# Reshaping a minibinder's interface with SixA

The target was the phosphohistidine phosphatase SixA from Alkalibacterium.

Target sequence: MTKEILFVRHGKAEDRSAGTSDANRQLTEKGKKEFRSFVSSVKKELESDKAVSVWTSPMERAKQTTEILSEQMNWPDAEEKEFIVKGDFKALMEDVKAAEPNTRIVCVGHKPIQGIWIKELTGNSYAFKKGGMALVRLNERDANQGELVWEDKPDS

Starting minibinder: SLLREFREKLGYFKWSREELEESEEDARENPEDWDRSDYIILNNFFEMVDELEEELEELEEELEQ

Predicted starting complex, target first:
Amino acid sequence: MTKEILFVRHGKAEDRSAGTSDANRQLTEKGKKEFRSFVSSVKKELESDKAVSVWTSPMERAKQTTEILSEQMNWPDAEEKEFIVKGDFKALMEDVKAAEPNTRIVCVGHKPIQGIWIKELTGNSYAFKKGGMALVRLNERDANQGELVWEDKPDS
Amino acid sequence: SLLREFREKLGYFKWSREELEESEEDARENPEDWDRSDYIILNNFFEMVDELEEELEELEEELEQ
């Protein structure tokens, strides 16, 4: 019984404008539409027999990406995790190890953090596109190590 | 123990510096994939790693006394 982490980079967001903080920047309407289409195109690859836990960065653009994804996949409501925006790998892995066996963790976050985390887990560099996804299967004997087993990204 | 905790943190940040440098290279080669907030995140990680490396150096000097 293995754990998986599906890393998702948030979709295309508005540029920062006067009166809007970075934390409150939202996905563009085009970005929402593109991400919805992408999720539909990969829905079968995203289906799993594992229990699903959904974790999101507290940034609005990440929460909006998470809402689209969870709605389309009928996944549970997300939990906000500060370590996703802070990049705290130790905190991530503490929560991963505490999760139920045979769980897929969905982690919606940011560049460059999640690419760095994939290198920590797999030994190989990975550069996310906006809205992109990468699935890492953790080793049964050492949950600090894993293998990139699937990835995809929205069309430009 | 305190020393074990520092060694664990050092392992985390030692690998993080190398990966941050690879991210800088990606930003140069693929600037269209990076927005301003991504660069800010990267900078904050470099500052954090620099601070922790300095703290480790100070601890190592104390232990050698």

No binding experiment backs what follows, as both the structures and the outcomes are computed predictions.

## The Phe89 side of the site and the binder's two helices

Round 1 made two substitutions in the binder's first helix, Y12D and K14L. Tyr12 had rested against the target's Phe89, while Lys14 had no consistent partner. The pair was predicted to impair binding severely, and the variant could not be placed reliably on the target. Trading an aromatic contact for a carboxylate may have been costly, though either change could have been responsible.

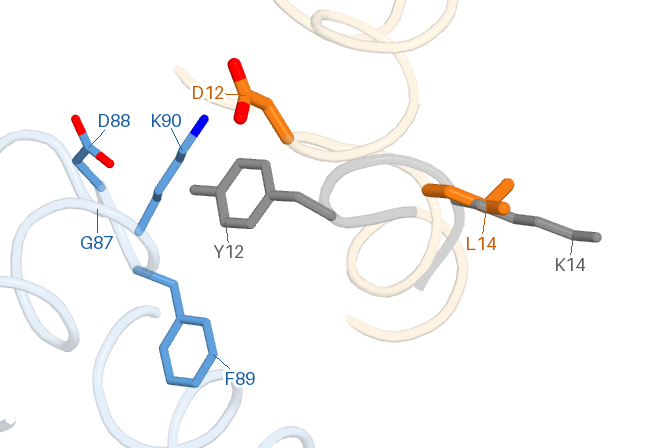
Y12D and K14L near the target's Phe89 and Lys90, with old side chains in gray, new ones in orange and target residues in blue. Dashes in these pictures mark polar contacts in a single prediction; only those that persist from model to model count as bonds in the text.

Round 2 tried N43Q in the second helix, where the binder's Asn43 had made no lasting contact with SixA. The result was a far poorer predicted binder with no dependable pose. Glutamine adds only a methylene, and the contacts did not explain the loss.

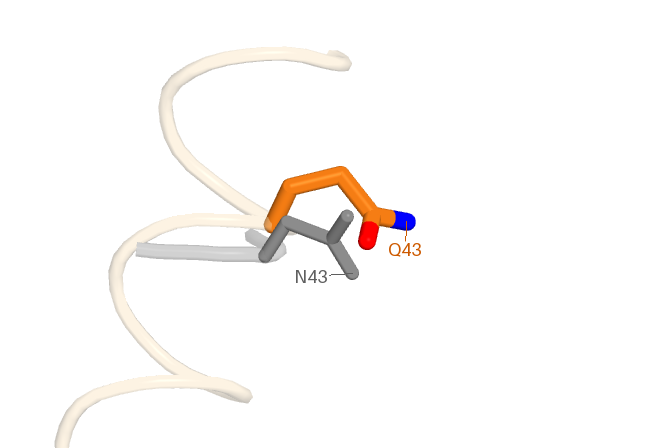
N43Q on the binder, with no target residue near enough to draw.

Round 3 combined F13Y with K14L, at neighbouring first-helix positions that had not steadily engaged the target. This was predicted to diminish binding. The placement became uncertain, leaving no structural basis for blaming either the added hydroxyl or the lost charge.

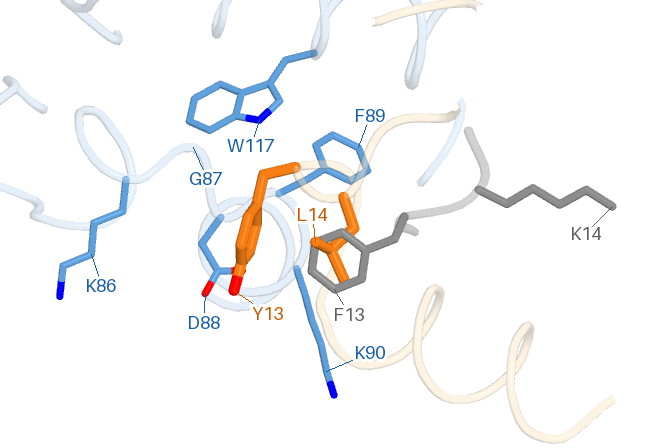
F13Y and K14L, overlaid on the earlier pose, beside the target's Gly87, Phe89 and Trp117.

## Acidic side chains and the target's arginines and lysines

In round 4, E22G and D38I replaced an acid in each binder helix. Glu22 had formed a salt bridge with the target's Lys119 and a hydrogen bond to its Ser125, and Asp38 had paired with the target's Arg9. Predicted binding fell sharply, and no trustworthy pose emerged. Neither replacement can form a salt bridge, and glycine may also have loosened the first helix.

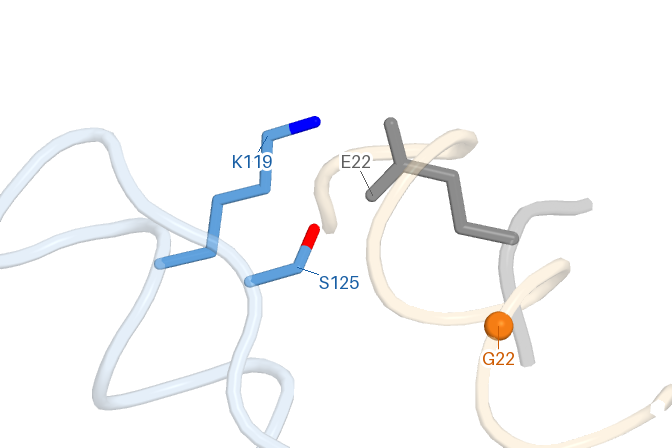
E22G, overlaid on the earlier pose, with the target's Lys119 and Ser125.

Round 5 brought E18V in the first helix and D35S in the loop between the helices. The binder's Glu18 and Asp35 had made salt bridges to the target's Lys119 and Arg25, respectively. This variant was a much poorer predicted binder, with an unresolved position on SixA. Removing negative charge opposite basic residues was a plausible cause, although the two bridges could not be weighed separately.

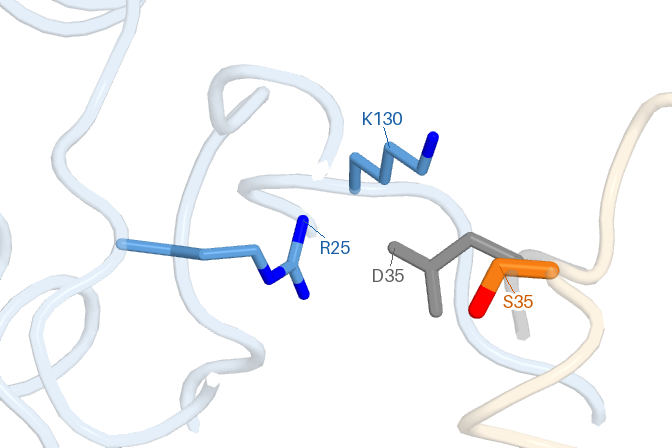
D35S, overlaid on the earlier pose, near the target's Arg25 and Lys130.

Round 6 paired D33F with D38E. From the binder's loop, Asp33 had made a backbone hydrogen bond to the target's Arg9 and had lain against its Lys129 in a salt bridge, while Asp38 had bridged to that same arginine. Together the substitutions were predicted to impair binding greatly, and the geometry was too uncertain to read. Phenylalanine cannot pair with lysine as an acid does, and glutamate's extra reach may have added to the problem.

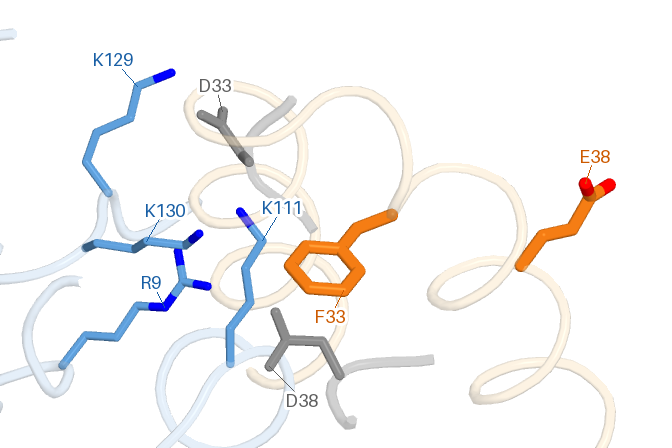
D33F and D38E, overlaid on the earlier pose, with the target's Arg9, Lys111 and Lys129.

Round 7 made D38W alone, changing the binder's salt-bridge partner for the target's Arg9. It was predicted to diminish binding drastically, with no reliable placement. The loss belonged to this one position, probably because a bulky, neutral indole could neither balance the arginine's charge nor fit where a small carboxylate had sat.

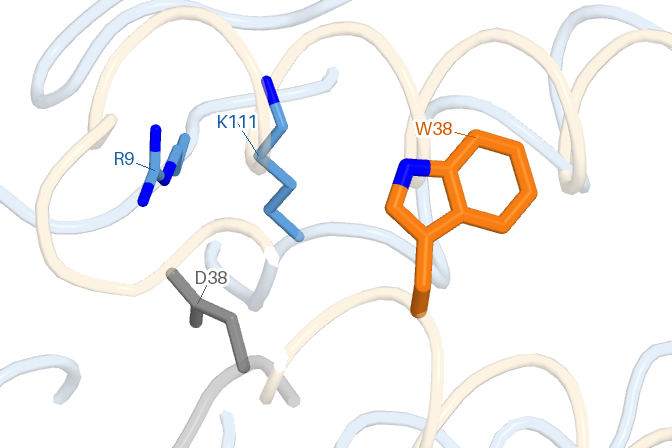
D38W, overlaid on the earlier pose, beside the target's Arg9 and Lys111.

Round 8 reversed a charge with E8K, at a first-helix glutamate that had only grazed the target's Lys90. A far poorer predicted binder resulted, again without a settled pose. Repulsion between the lysines may have contributed, but so faint a contact hardly accounted for the size of the effect.

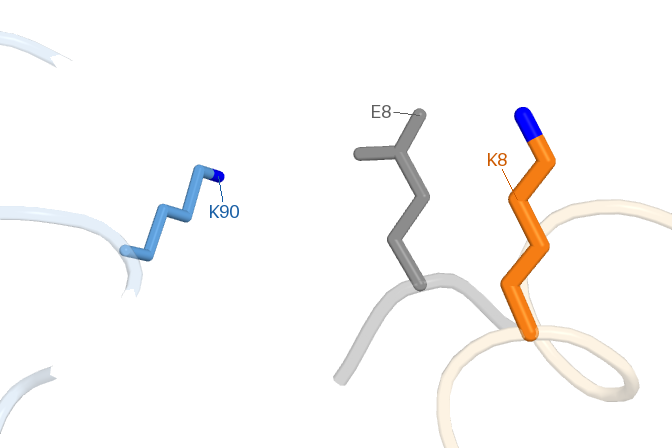
E8K next to the target's Lys90.

## The helix from Pro112 to Glu120 and its surroundings

Round 9 introduced E19W and D33S. The binder's Glu19 had leaned on the target's Ile116 and Lys119, close to the like charge of its Glu120. The binder's Asp33 had engaged the target's Arg9 and Lys129. The combination was predicted to impair binding and gave no clear arrangement of the complex. Losing the loop's salt bridge, or accommodating a large ring, may have outweighed any relief of repulsion.

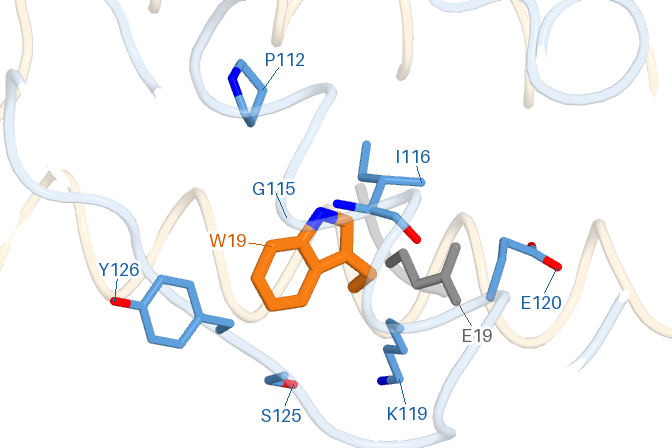
E19W among the target's Ile116, Lys119 and Glu120.

Round 10, still working from the starting sequence, joined F13Y to F45L. The binder's Phe13 had lacked a regular contact, whereas Phe45 in its second helix had pressed against the target's Gly87 and Ile113. The pair was predicted to improve binding, and this variant became the parent sequence.

Both new side chains made only light contact: Tyr13 with the target's Gly87 and Phe89, and Leu45 with its Lys86, Pro112, Ile113 and Ile116. Elsewhere, the binder's Glu18 lost its bridge to the target's Lys119, and Glu19 no longer reached the target's Ile116. A smaller hydrophobic residue at position 45 may have let the helices settle more comfortably, but the contacts offered no clear explanation, and neither substitution was tested alone.

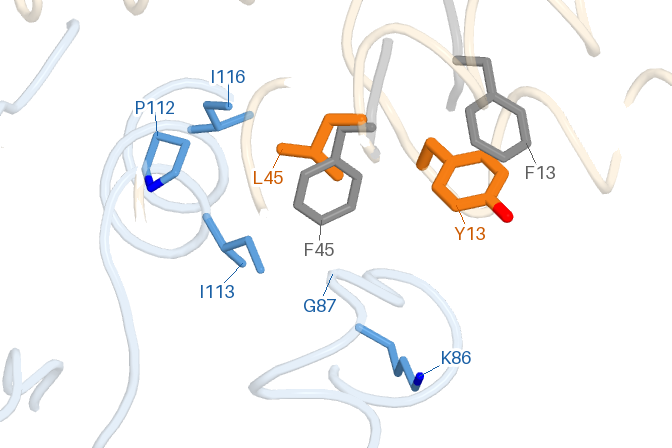
F45L and F13Y, shown with the target's Lys86, Gly87, Pro112, Ile113 and Ile116.

Round 11 applied D38S and L45I to the binder's second helix. Asp38 had kept its bridge to the target's Arg9, and Leu45 had skimmed the patch around the target's Ile113. The variant was a much poorer predicted binder whose pose could not be trusted. As in rounds 4 and 7, the missing carboxylate was a likely cause, though isoleucine's branching near the backbone could also have mattered.

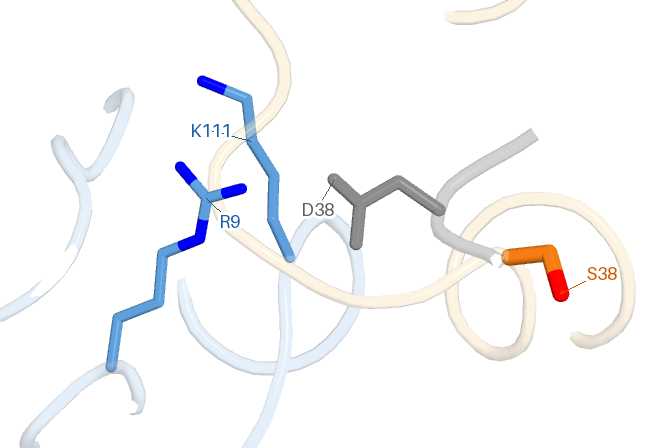
D38S, overlaid on the earlier pose, with the target's Arg9 and Lys111.

Round 12 tested K14H. In this parent sequence, the binder's Lys14 lay against the target's Phe89 and Glu120 and formed a salt bridge with the latter. Histidine was predicted to diminish binding steeply, leaving the placement in doubt. Being shorter and mostly uncharged, it presumably could not maintain the bridge, and its polar ring may have been a poor substitute for an aliphatic chain.

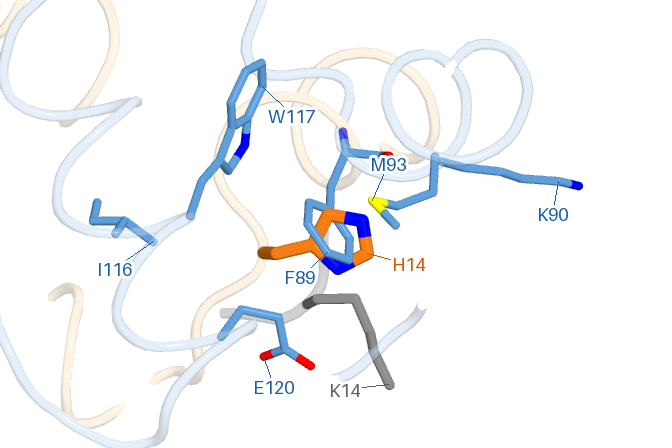
K14H, overlaid on the earlier pose, near the target's Phe89, Trp117 and Glu120.

Round 13 consisted of E19Q and D38E. The binder's Glu19 had touched the target's Lys119 while sitting near its Glu120, and Asp38 had paired with the target's Arg9. The outcome was a poorer predicted binder.

Gln19 contacted the target's Ile116 and Lys119. Glu38 retained the arginine bridge, met the target's His110 and Lys111, and hydrogen-bonded to that lysine's backbone. The binder also gained contact between its Ser23 and the target's Pro112, and a bridge from its Asp35 to the target's Arg61. However, its Tyr12 and Asp33 stopped packing against the target's Lys90 and Lys129, respectively, and its Ser37 lost a hydrogen bond to the target's Arg25. The longer acid may have nudged the loop region aside, so that the new contacts came at the expense of existing ones.

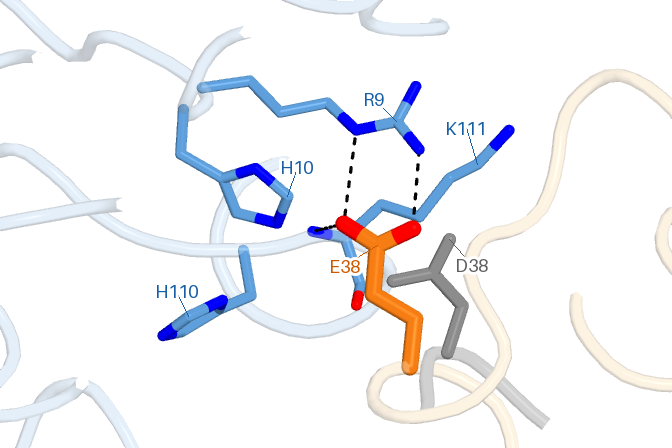
D38E with the target's Arg9, His10, His110 and Lys111.

In round 14, L45A trimmed the binder leucine that had brushed the target's Lys86, Pro112, Ile113 and Ile116. This was predicted to impair binding, and no firm pose remained. Light as those contacts were, a methyl group was probably too small to cover this largely nonpolar patch.

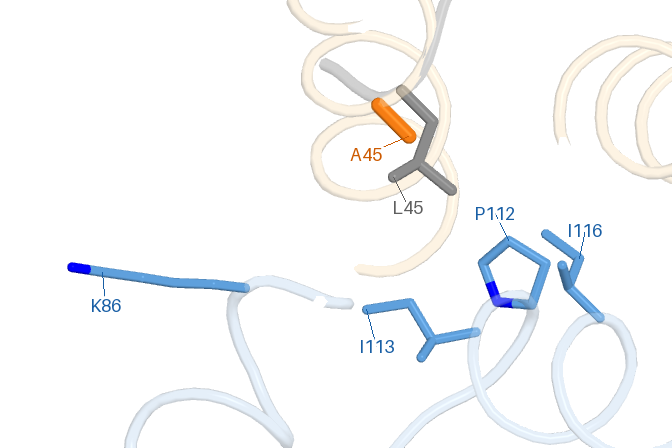
L45A facing the target's Lys86, Pro112, Ile113 and Ile116.

Round 15 made E19L, replacing the binder glutamate that lay on the target's Lys119 near its Glu120. The substitution was predicted to boost binding and was carried into the parent sequence.

Leu19 nestled against the target's Ile116, Lys119 and Glu120. The binder's Trp15 gained packing with the target's Lys119 and a hydrogen bond to its Glu120, while the binder's Tyr12 left the target's Lys90. Leucine likely helped by removing repulsion between acids and by covering both the isoleucine and the carbon stems of the charged side chains. Tryptophan and glutamine had also removed the charge, but their shape or polarity differed, and each had come with another substitution.

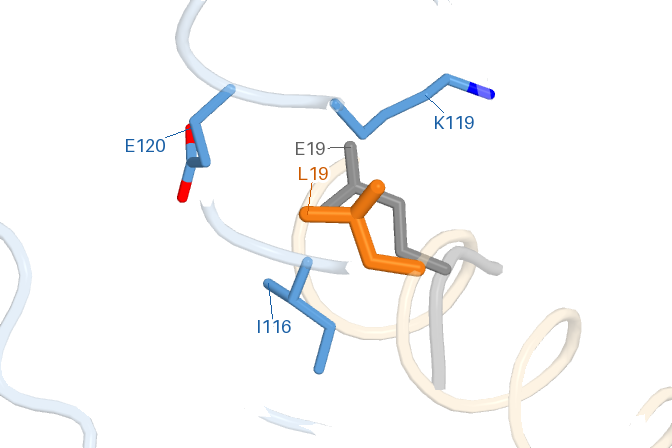
E19L beside the target's Ile116, Lys119 and Glu120.

Round 16 put two leucines into the first helix, K14L and S23L. The binder's Lys14 no longer had a steady partner, and its Ser23 only just reached the target's Pro112 and Ile116. The variant was a far poorer predicted binder.

Both leucines found nonpolar partners, Leu14 on the target's Phe89 and Leu23 on its Pro112 and Ile116. Yet the binder's Trp15 lost its hold on the target's Lys119 and Glu120, hydrogen bond included. One interpretation was that extra bulk at position 23 shifted the helix and pulled the tryptophan away.

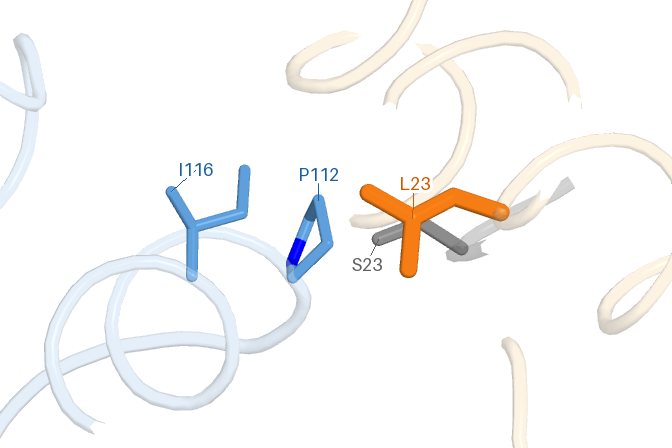
S23L opposite the target's Pro112 and Ile116.

## The binder's periphery and the Arg25 and Arg61 patch

Round 17 tried E53M farther along the second helix, where the binder's Glu53 had no persistent target contact. Predicted binding was essentially unchanged, and the parent sequence was retained. Methionine found no partner either, consistent with a position outside the interface.

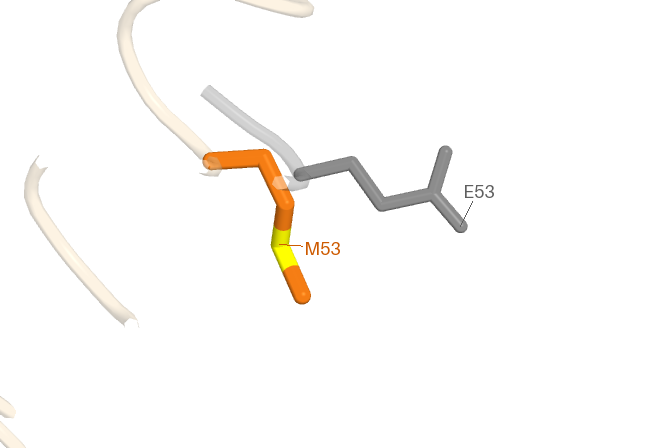
E53M on the binder, with no target residue close enough to show.

Round 18 combined K14L with S37G. The binder's Lys14 had no stable contact, while Ser37, near the start of its second helix, had hydrogen-bonded to the target's Arg25 and Arg61. This gave a better predicted binder, and both substitutions entered the parent sequence.

Leu14 made no regular contact, and Gly37 merely grazed the target's Asp22, Arg25 and Arg61. The gains lay elsewhere: the binder's Asp35 added a salt bridge to the target's Arg61, and its Ile40 and Ser23 settled against the target's Asp22 and Pro112, respectively. Removing the serine side chain may have allowed a closer approach, exchanging neutral hydrogen bonds for a charge pair. Neither substitution was isolated, but K14L was evidently tolerable in this setting despite its part in earlier losses.

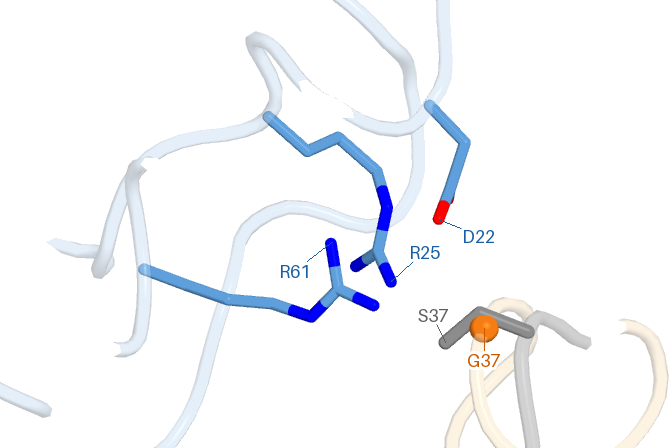
S37G with the target's Asp22, Arg25 and Arg61.

Round 19 made Y12D in the first helix and Q65D at the binder's C-terminus. Neither old residue had a steady target contact in this parent sequence. The pair was predicted to diminish binding and was not kept.

Asp65 found no lasting partner, whereas Asp12 made backbone-to-backbone hydrogen bonds with the target's Phe89 and Lys90 and rested on that lysine. The binder's Leu14 now met the target's Phe89 and Glu120. Its Trp15 gained contact with the target's Ile113 but lost its interactions with Lys119 and Glu120. As in round 16, displacing the tryptophan may have cost more than the new contacts returned.

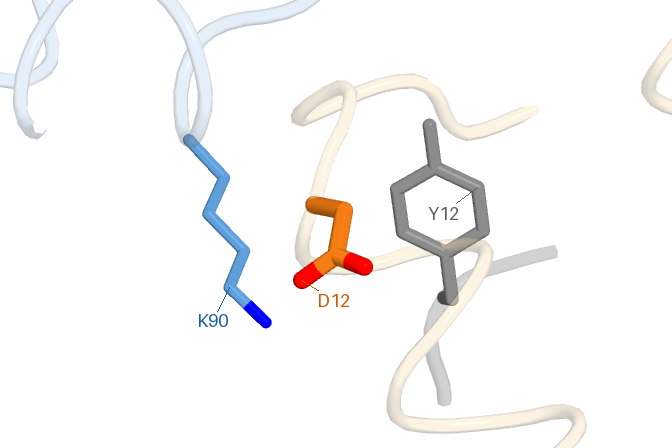
Y12D near the target's Lys90, with the old binder overlaid on the new pose.

## The interface as a whole

The best design came from round 18 and carried F13Y, K14L, E19L, S37G and F45L. It was a far better predicted binder than the starting sequence, with a confidently modelled interface.

Its sequence: SLLREFREKLGYYLWSRELLEESEEDARENPEDWDRGDYIILNNLFEMVDELEEELEELEEELEQ

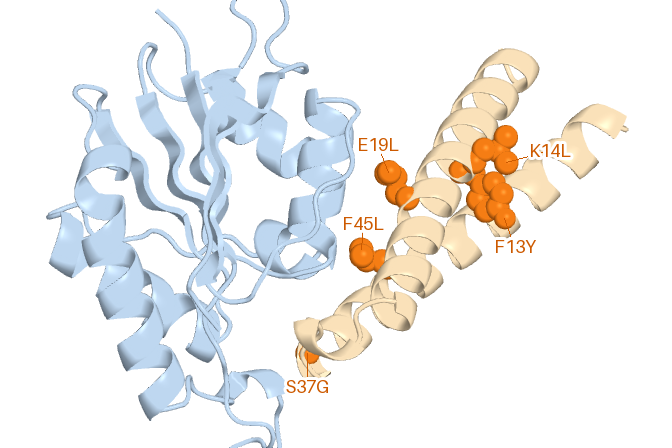
The whole final complex, with the target in pale blue, the binder in pale orange and side chains that differ from the start as orange spheres.

The predictions favored a cluster of binder acids facing SixA's basic residues: Asp33 against Lys129, Asp35 against Arg25 and Arg61, and Asp38 against Arg9. The binder's Glu22 and Asp26 extended this pattern to the target's Lys119 and Lys111. Aspartate at position 38 had the most support, since every variant that replaced it fared worse, although only tryptophan was tested alone.

Along the target's helix from Pro112 to Glu120, the predictions favored nonpolar side chains of suitable size. That meant leucine rather than an acid at binder position 19, leucine rather than alanine at 45, and Trp15 positioned on the target's Lys119 and Glu120. The binder's Trp34, Ile41 and Leu42 also covered the target's Pro112, though they were never varied. Small residues appeared to suit binder positions 23 and 37, on the evidence of paired substitutions only.

The predictions argued against removing the acids that paired with the target's arginines, and against adding contacts at the cost of Trp15's placement. They also disfavored E8K, K14H and N43Q, the last showing that a binder residue without a steady target contact was not necessarily free to change.